Scientist: The target is a DUF3077 domain-containing protein from Pseudomonas: MTDLETTIIEQARHELQNLRRALLMPVGDDRIATLASSFWMLSGLTMLASLENSGLSKKAAEELHTLDREAGQAIAAAGLLGAIRKA

The starting minibinder is: DELEEFAAEFDAESDDPHLRRFARRWVRFIVRLLSNAGGRDAIDLAKKALEHGVSRVNSRDVRKFAKQLIKYIEKYKKKQ

The predicted pose of the binder on its target:
């Protein structure tokens, strides 16, 4: 993988990790704000995988799609998709 | 350098610690991306990721930050 791809994927993995850690926070506004910020940053990064001229390899794009799916699943399992969309 | 100073100025203006952390994360990511990859392709991808990441955020302060940061990224692009 190129330095560009590595930088993007490492940041996306870090944001998923932040999101998963935030799900362990006490229920409240800080949890929602932390989840929302990690989710929005992760969403911006994973959208790059959908661009035809991004320069990202198929492998890199598939990894980003996997991370996006995992984030959505974790938030949905916690029942928080609506709350994060309103944040 | 300029991006880190931008983040510090935003920290001084923002009362919301979540926005300050959000802003610093984006700035640090962009600095790392430009340092590791460099060139106009990295700048264009950083801008697109930021625009998408904040496009549906229901916060006036986040949108203001994103617009200001995009202006700094575009200024950086012109120097390249």
């Amino acid at each position: 993988m190129t330095d560009l791809e590595t930088t993007i994927i490492e940041q996306a993995r870090h944001e998923l990790q932040n999101l998963r850690r935030a799900l362990l926070m006490p229920v409240g506004d800080d949890r929602i704000a932390t989840l929302a910020s990690s989710f929005w940053m992760l969403s911006g990064l994973t959208m790059l995988a959908s661009l035809e001229n991004s320069g990202l390899s198929k492998k890199a794009a598939e990894e980003l799609h996997t991370l996006d799916r995992e984030a959505g699943q974790a938030i949905a399992a916690a029942g928080l998709l609506g709350a994060i969309r309103k944040a | 350098d300029e991006l880190e100073e931008f983040a510090a100025e935003f920290d001084a203006e923002s009362d919301d610690p979540h926005l300050r952390r959000f802003a610093r994360r984006w700035v640090r990511f962009i600095v790392r991306l430009l340092s590791n990859a460099g060139g106009r392709d990295a700048i264009d991808l950083a801008k697109k990721a930021l625009e998408h990441g904040v496009s549906r955020v229901n916060s006036r302060d986040v949108r203001k930050f994103a617009k200001q940061l995009i202006k700094y990224i575009e200024k950086y692009k012109k120097k390249q």

Colleague: Every structure and every effect on binding here comes from computation rather than experiment.

Scientist: With the starting binder as the reference, is binding tighter or looser after Leu19→Val, His52→Phe and Asn58→Ser?

Colleague: Neither, really, by prediction, so the reference stays. Binder Phe52 gives up histidine's contact with target Ser43, keeps Gly44 and Met47, and reaches the nonpolar Leu48 and Leu51. Binder Ser58 still hydrogen-bonds to the target's tail, and position 19 makes no lasting contact either way.

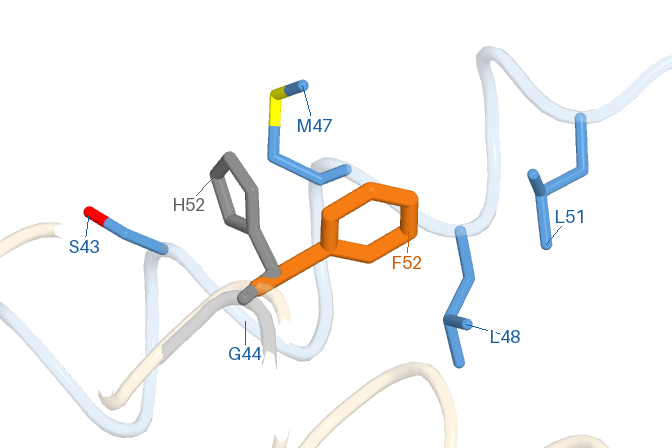
His52→Phe, with the old side chain gray, the new one orange, and target Ser43, Gly44, Met47, Leu48 and Leu51 blue. In every panel, a dashed line is a polar contact in that particular model; some don't hold up in repeat predictions, and the text doesn't count them.

Scientist: Do Arg25→Asn, Phe29→Tyr and Arg32→Lys improve binding, or are they a liability?

Colleague: They're a large predicted liability. In the reference, binder Arg25 pairs with target Glu15, binder Arg32 hydrogen-bonds to target Gln11, and binder Phe29 lies against target Ile8, Gln11, Met41 and Leu45. A hydroxyl may suit that mostly greasy patch poorly, but the variant cannot be placed reliably.

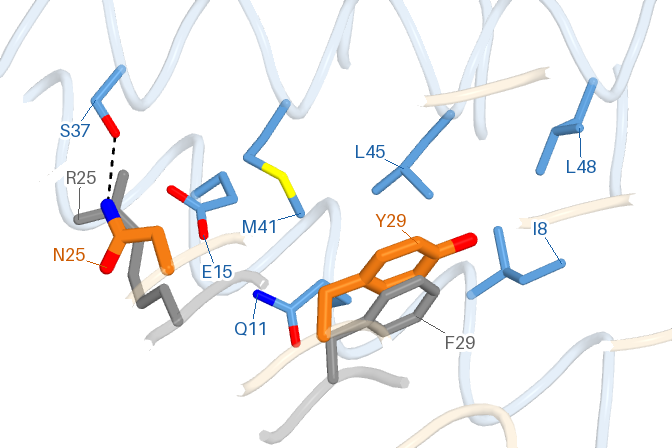
Phe29→Tyr and Arg25→Asn, with target Ile8, Gln11, Glu15 and Met41.

Scientist: Say we put Arg32→Phe, Leu33→Val and Gly53→Leu into the binder. Gain, loss, or no real change?

Colleague: A large predicted loss, with no dependable bound arrangement. The original Leu33 rests on target Leu4 and Thr7, while binder Gly53 grazes target Trp40 and Gly44. Valine may fall short, leucine may crowd glycine's space, and phenylalanine cannot supply arginine's hydrogen bond.

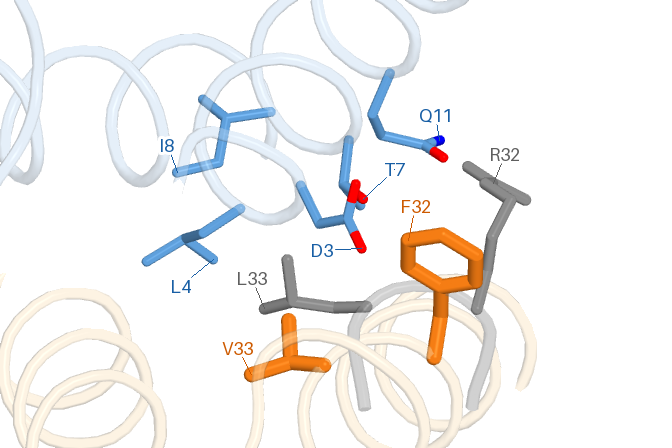
Leu33→Val and Arg32→Phe, with target Leu4, Thr7 and Gln11.

Scientist: Explain whether the variant with Phe29→Leu and Lys48→Leu gains or loses affinity against the reference.

Colleague: It loses much of its predicted affinity, and its placement is uncertain. Leucine may cover target Ile8, Met41 and Leu45 less fully than the ring does. However, binder Lys48, which leans on target Leu51, changes too, so neither takes the blame alone.

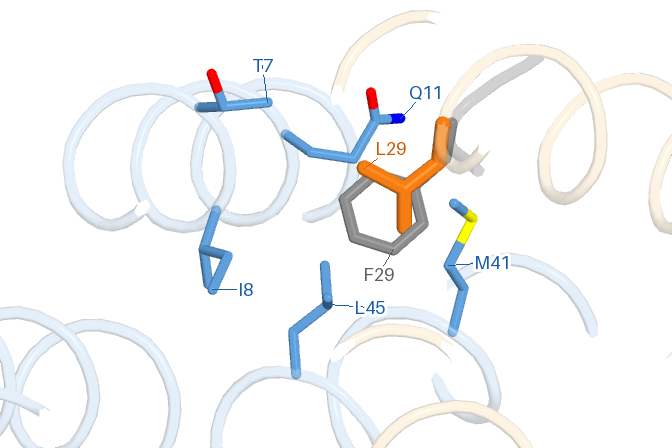
Phe29→Leu, with target Ile8, Gln11, Met41 and Leu45.

Scientist: Should I expect Arg25→Asp and Asn36→Arg to boost binding?

Colleague: No, expect about the same. Binder Asp25 replaces a salt bridge to target Glu15 with a nearby like charge. Binder Arg36 keeps asparagine's hydrogen bond to target Thr7 and adds a salt bridge to Glu10. The two charge effects may cancel.

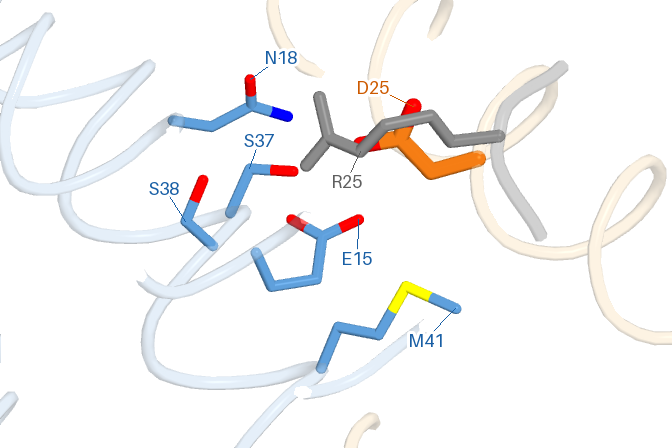
Arg25→Asp, with target Glu15, Asn18 and Ser37.

Scientist: Tighter or looser after Phe22→Met, Arg25→Met and Leu45→Tyr?

Colleague: Much looser, as modelled. In the reference, binder Phe22 and Arg25 both meet target Ser37, and binder Leu45 sits against target Leu4, Leu48 and Ser54. Methionine cannot reproduce arginine's polar bonds, but without a trustworthy complex the cause stays open.

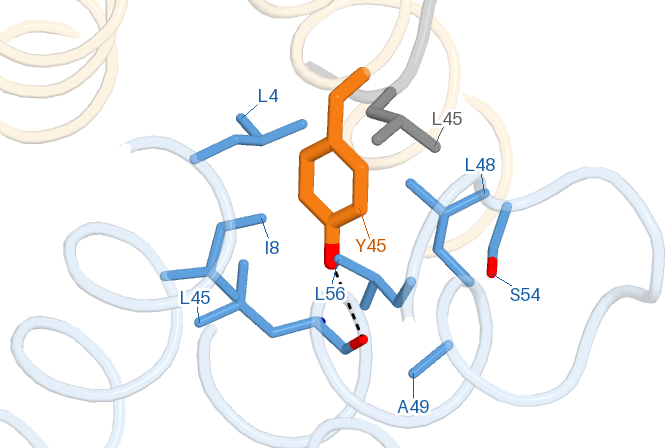
Binder Leu45→Tyr, with target Leu4, Leu48 and Ser54.

Scientist: Are Phe22→Ser, Lys48→Trp and Val57→Tyr an improvement or a liability?

Colleague: A severe liability, by prediction. The original residues touch target Ser37, Leu51 and Trp40, respectively. Removing one ring and adding others could upset the fit, though the new contacts are too uncertain to tell.

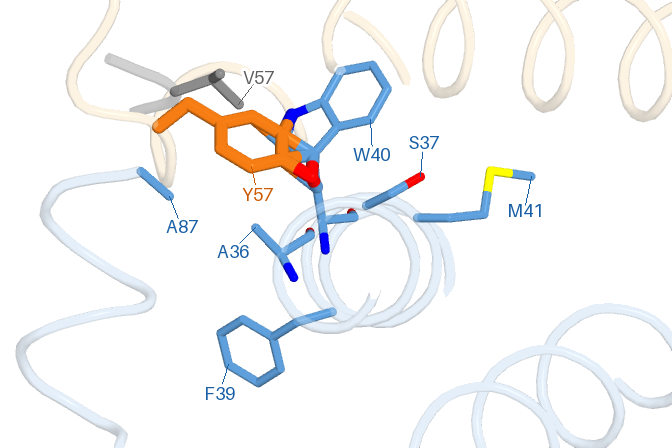
Val57→Tyr, with target Phe39, Trp40 and Ala87.

Scientist: Suppose the binder takes Phe22→Thr, Leu45→Tyr and Val57→Leu. Gain, loss, or no real change?

Colleague: A predicted loss. Binder Thr22 adds a hydrogen bond to target Ser37, and binder Leu57 still meets target Trp40. Binder Tyr45 keeps leucine's partners, reaches target Ile8 and Leu56, and bonds to the backbone of Ser54. These richer contacts don't explain the decline.

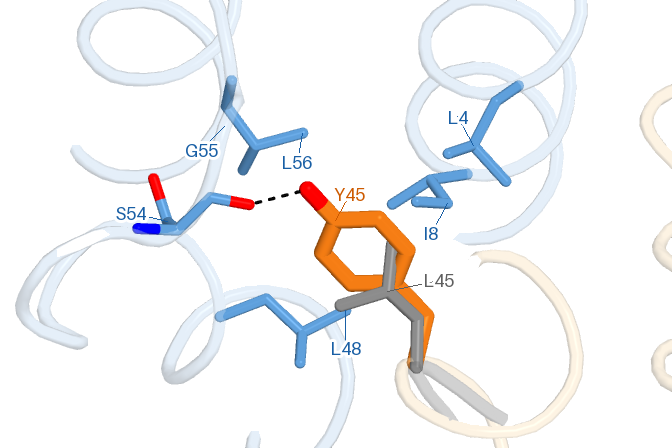
Binder Leu45→Tyr, with target Leu4, Ile8, Leu48, Ser54 and Leu56.

Scientist: Does a variant with Phe29→Ser, Asn36→Lys and Arg56→Val gain or lose affinity?

Colleague: It loses computed affinity heavily and finds no convincing position on the target. The original Asn36 bonds to target Thr7, and binder Arg56 only brushes target Trp40. I suspect small, polar serine leaves the patch under binder Phe29 uncovered, but that change isn't isolated.

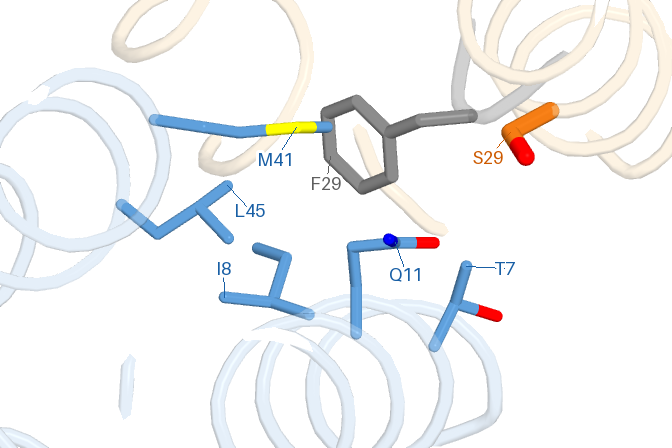
Phe29→Ser laid onto the earlier design's pose, with target Ile8, Met41 and Leu45.

Scientist: Should I expect a boost from Lys48→Glu and His52→Glu?

Colleague: No, expect a steep decline. The original residues lie along target Ser43, Gly44, Met47 and Leu51. That stretch offers no positive partner, so burying carboxylates there is probably costly, although no reliable complex emerges to show it.

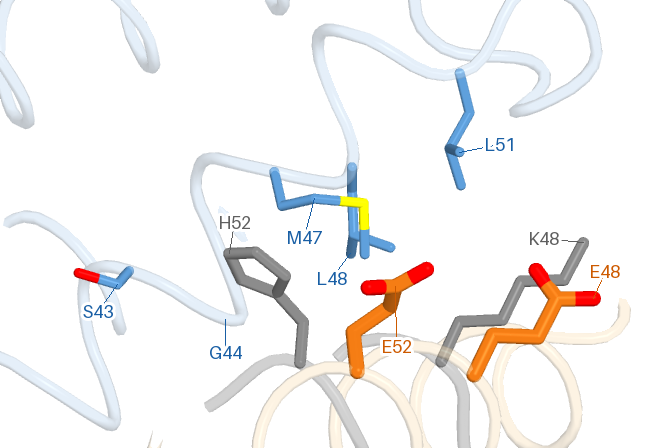
His52→Glu and Lys48→Glu laid onto the earlier design's pose, with target Gly44, Met47 and Leu51.

Scientist: Tighter or looser after His18→Phe, Asn36→Arg and His52→Phe?

Colleague: Tighter, by prediction, and all three enter the reference. Binder Phe18 trades histidine's contacts with target Asp30 and Ala33 for Ala36, Ser37 and Trp40, plausible company for a nonpolar ring. Binder Arg36 pairs with target Glu10 in place of the Thr7 bond, and binder Phe52 again reaches target Leu48 and Leu51. Binder Pro17 and Arg21 now meet target Ala33, with the arginine also bridging to Asp30. Phe18 is the ingredient absent from the earlier neutral steps, but the gain may need the combination.

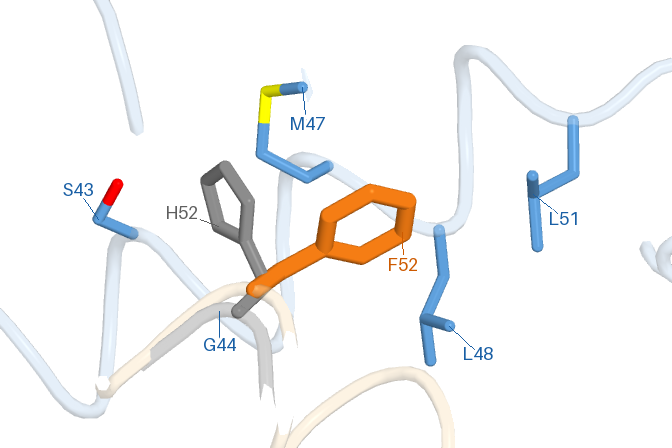
His52→Phe, with target Gly44, Met47, Leu48 and Leu51.

Scientist: Do Lys48→Arg, Ala49→Pro and Phe52→Ala improve on that, or are they a liability?

Colleague: They're a major predicted liability, leaving the binding geometry unresolved. Binder Ala49 sits within a helix, facing target Leu45 and Leu48, where proline may distort the backbone. Alanine at binder position 52 also removes the ring covering target Met47 and Leu51.

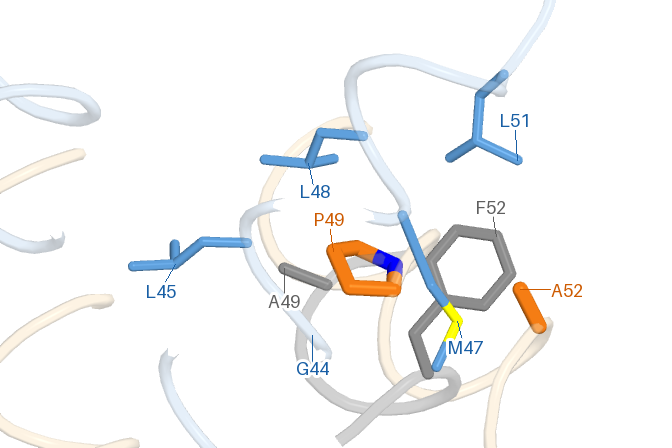
Ala49→Pro and Phe52→Ala, with target Leu45, Met47, Leu48 and Leu51.

Scientist: Say we introduce Arg36→Gln and Phe52→Gly. Gain, loss, or no real change?

Colleague: A large modelled loss. Binder Gln36 touches target Leu4 and bonds to Thr7, but the Glu10 salt bridge is gone. Binder Gly52 scarcely reaches target Gly44 and Met47 and loses Leu48 and Leu51. Both the missing charge and the missing ring could matter.

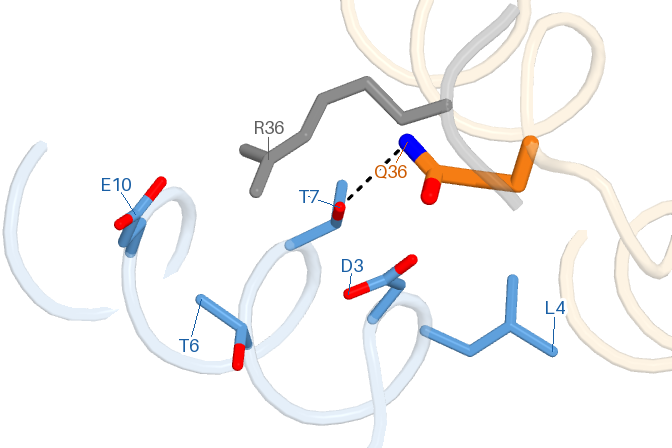
Arg36→Gln, with target Leu4, Thr7 and Glu10.

Scientist: Explain whether Arg25→His, Leu45→Val and Val57→Ala raise or lower affinity against the reference.

Colleague: They lower predicted affinity. Binder His25 keeps a hydrogen bond to target Ser37 but loses Glu15 and Met41. Binder Val45 no longer reaches target Ser54, while binder Ala57 still touches target Trp40. The shorter side chains may span the interface less well.

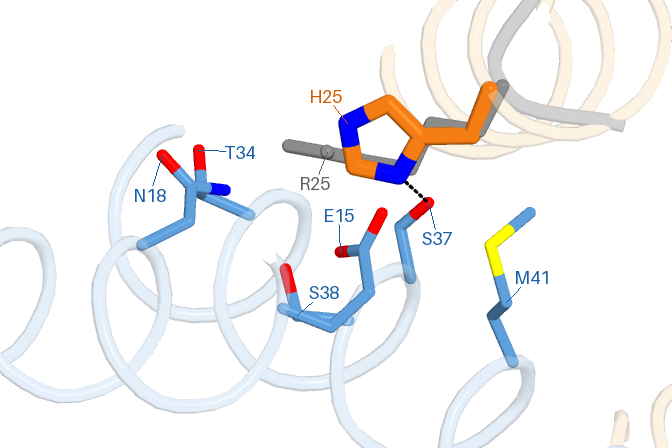
Arg25→His, with target Glu15, Ser37, Ser38 and Met41.

Scientist: Should I expect Phe29→Trp and Ser59→Asn to boost binding?

Colleague: Yes, a large boost is predicted, and both join the reference. Binder Trp29 keeps phenylalanine's contacts with target Ile8, Gln11, Met41 and Leu45 and adds a hydrogen bond to the backbone of Thr7. Binder position 59 goes from no lasting contact to skimming target Ala87. Elsewhere, binder Phe18 gains target Ala87, while some contacts lapse, including binder Leu45 with target Leu48. Tryptophan, a broad ring with a hydrogen-bond donor, seems the likelier cause, though the changes come together.

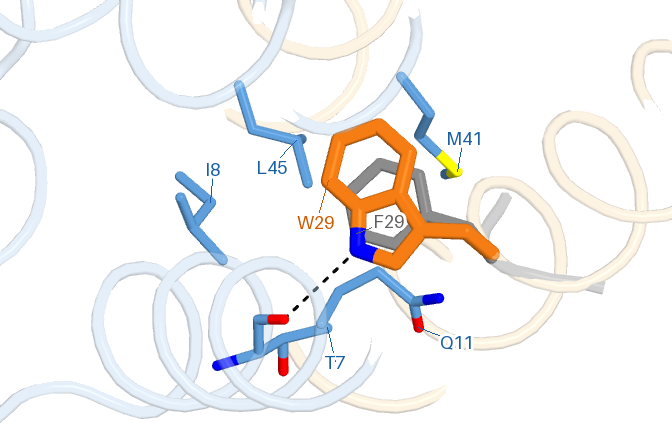
Phe29→Trp, with target Thr7, Ile8, Gln11, Met41 and Leu45.

Scientist: Tighter or looser after Leu33→Val, Lys48→Arg and Val57→Tyr?

Colleague: Much looser, as computed, so the reference stays. Binder Val33 hardly reaches target Leu4 and Thr7, where leucine sits snugly. Binder Arg48 keeps target Leu51, and binder Tyr57 keeps target Trp40 and adds Ala87, but binder Pro17 and Arg21 slip off target Ala33. The shortened side chain or that rearrangement could be responsible.

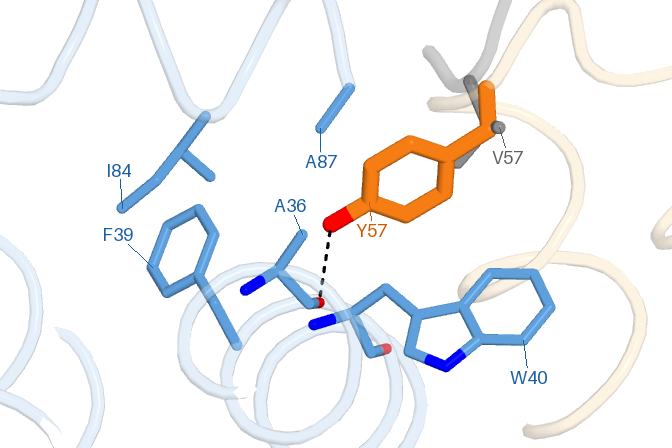
Val57→Tyr, with target Trp40, Ile84 and Ala87.

Scientist: Which design comes out best overall?

Colleague: The one carrying His18→Phe, Phe29→Trp, Asn36→Arg, His52→Phe and Ser59→Asn. It is predicted to bind far better than the start, with a confidently modelled interface. Its sequence is: DELEEFAAEFDAESDDPFLRRFARRWVRWIVRLLSRAGGRDAIDLAKKALEFGVSRVNNRDVRKFAKQLIKYIEKYKKKQ

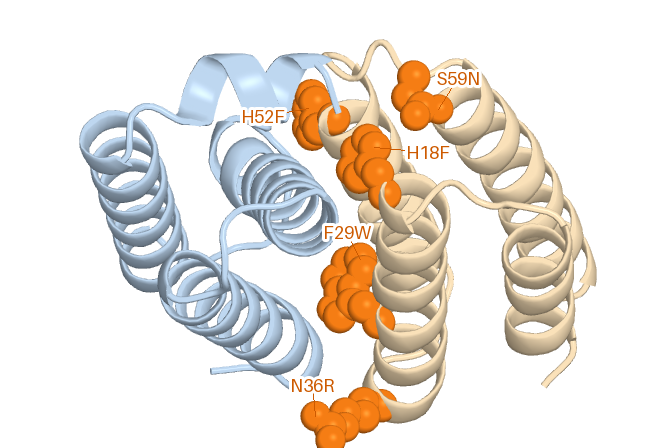
The whole final complex, with the target pale blue, the binder pale orange, and side chains that differ from the start as orange spheres.

Scientist: So what does this target want from a binder?

Colleague: The predictions favor aromatic rings on its largely nonpolar patches. That means tryptophan at binder position 29, over target Ile8, Met41 and Leu45; phenylalanine at 52, over target Met47, Leu48 and Leu51; and phenylalanine at 18, beside target Trp40. Binder Leu33, Leu45, Ala49 and Val57 supply the surrounding nonpolar contact. Binder arginines at 21, 25 and 36 meet target Asp30, Glu15 and Glu10, respectively, although losing Arg25 is tolerated when Arg36 arrives with it.

They disfavor combinations that shrink binder positions 29, 33 or 52, put acids at 48 and 52, place proline at 49, or bring tyrosine to 29, 45 or 57. Every step bundles changes, so each preference is an inference, and extra contacts alone do not guarantee better predicted binding.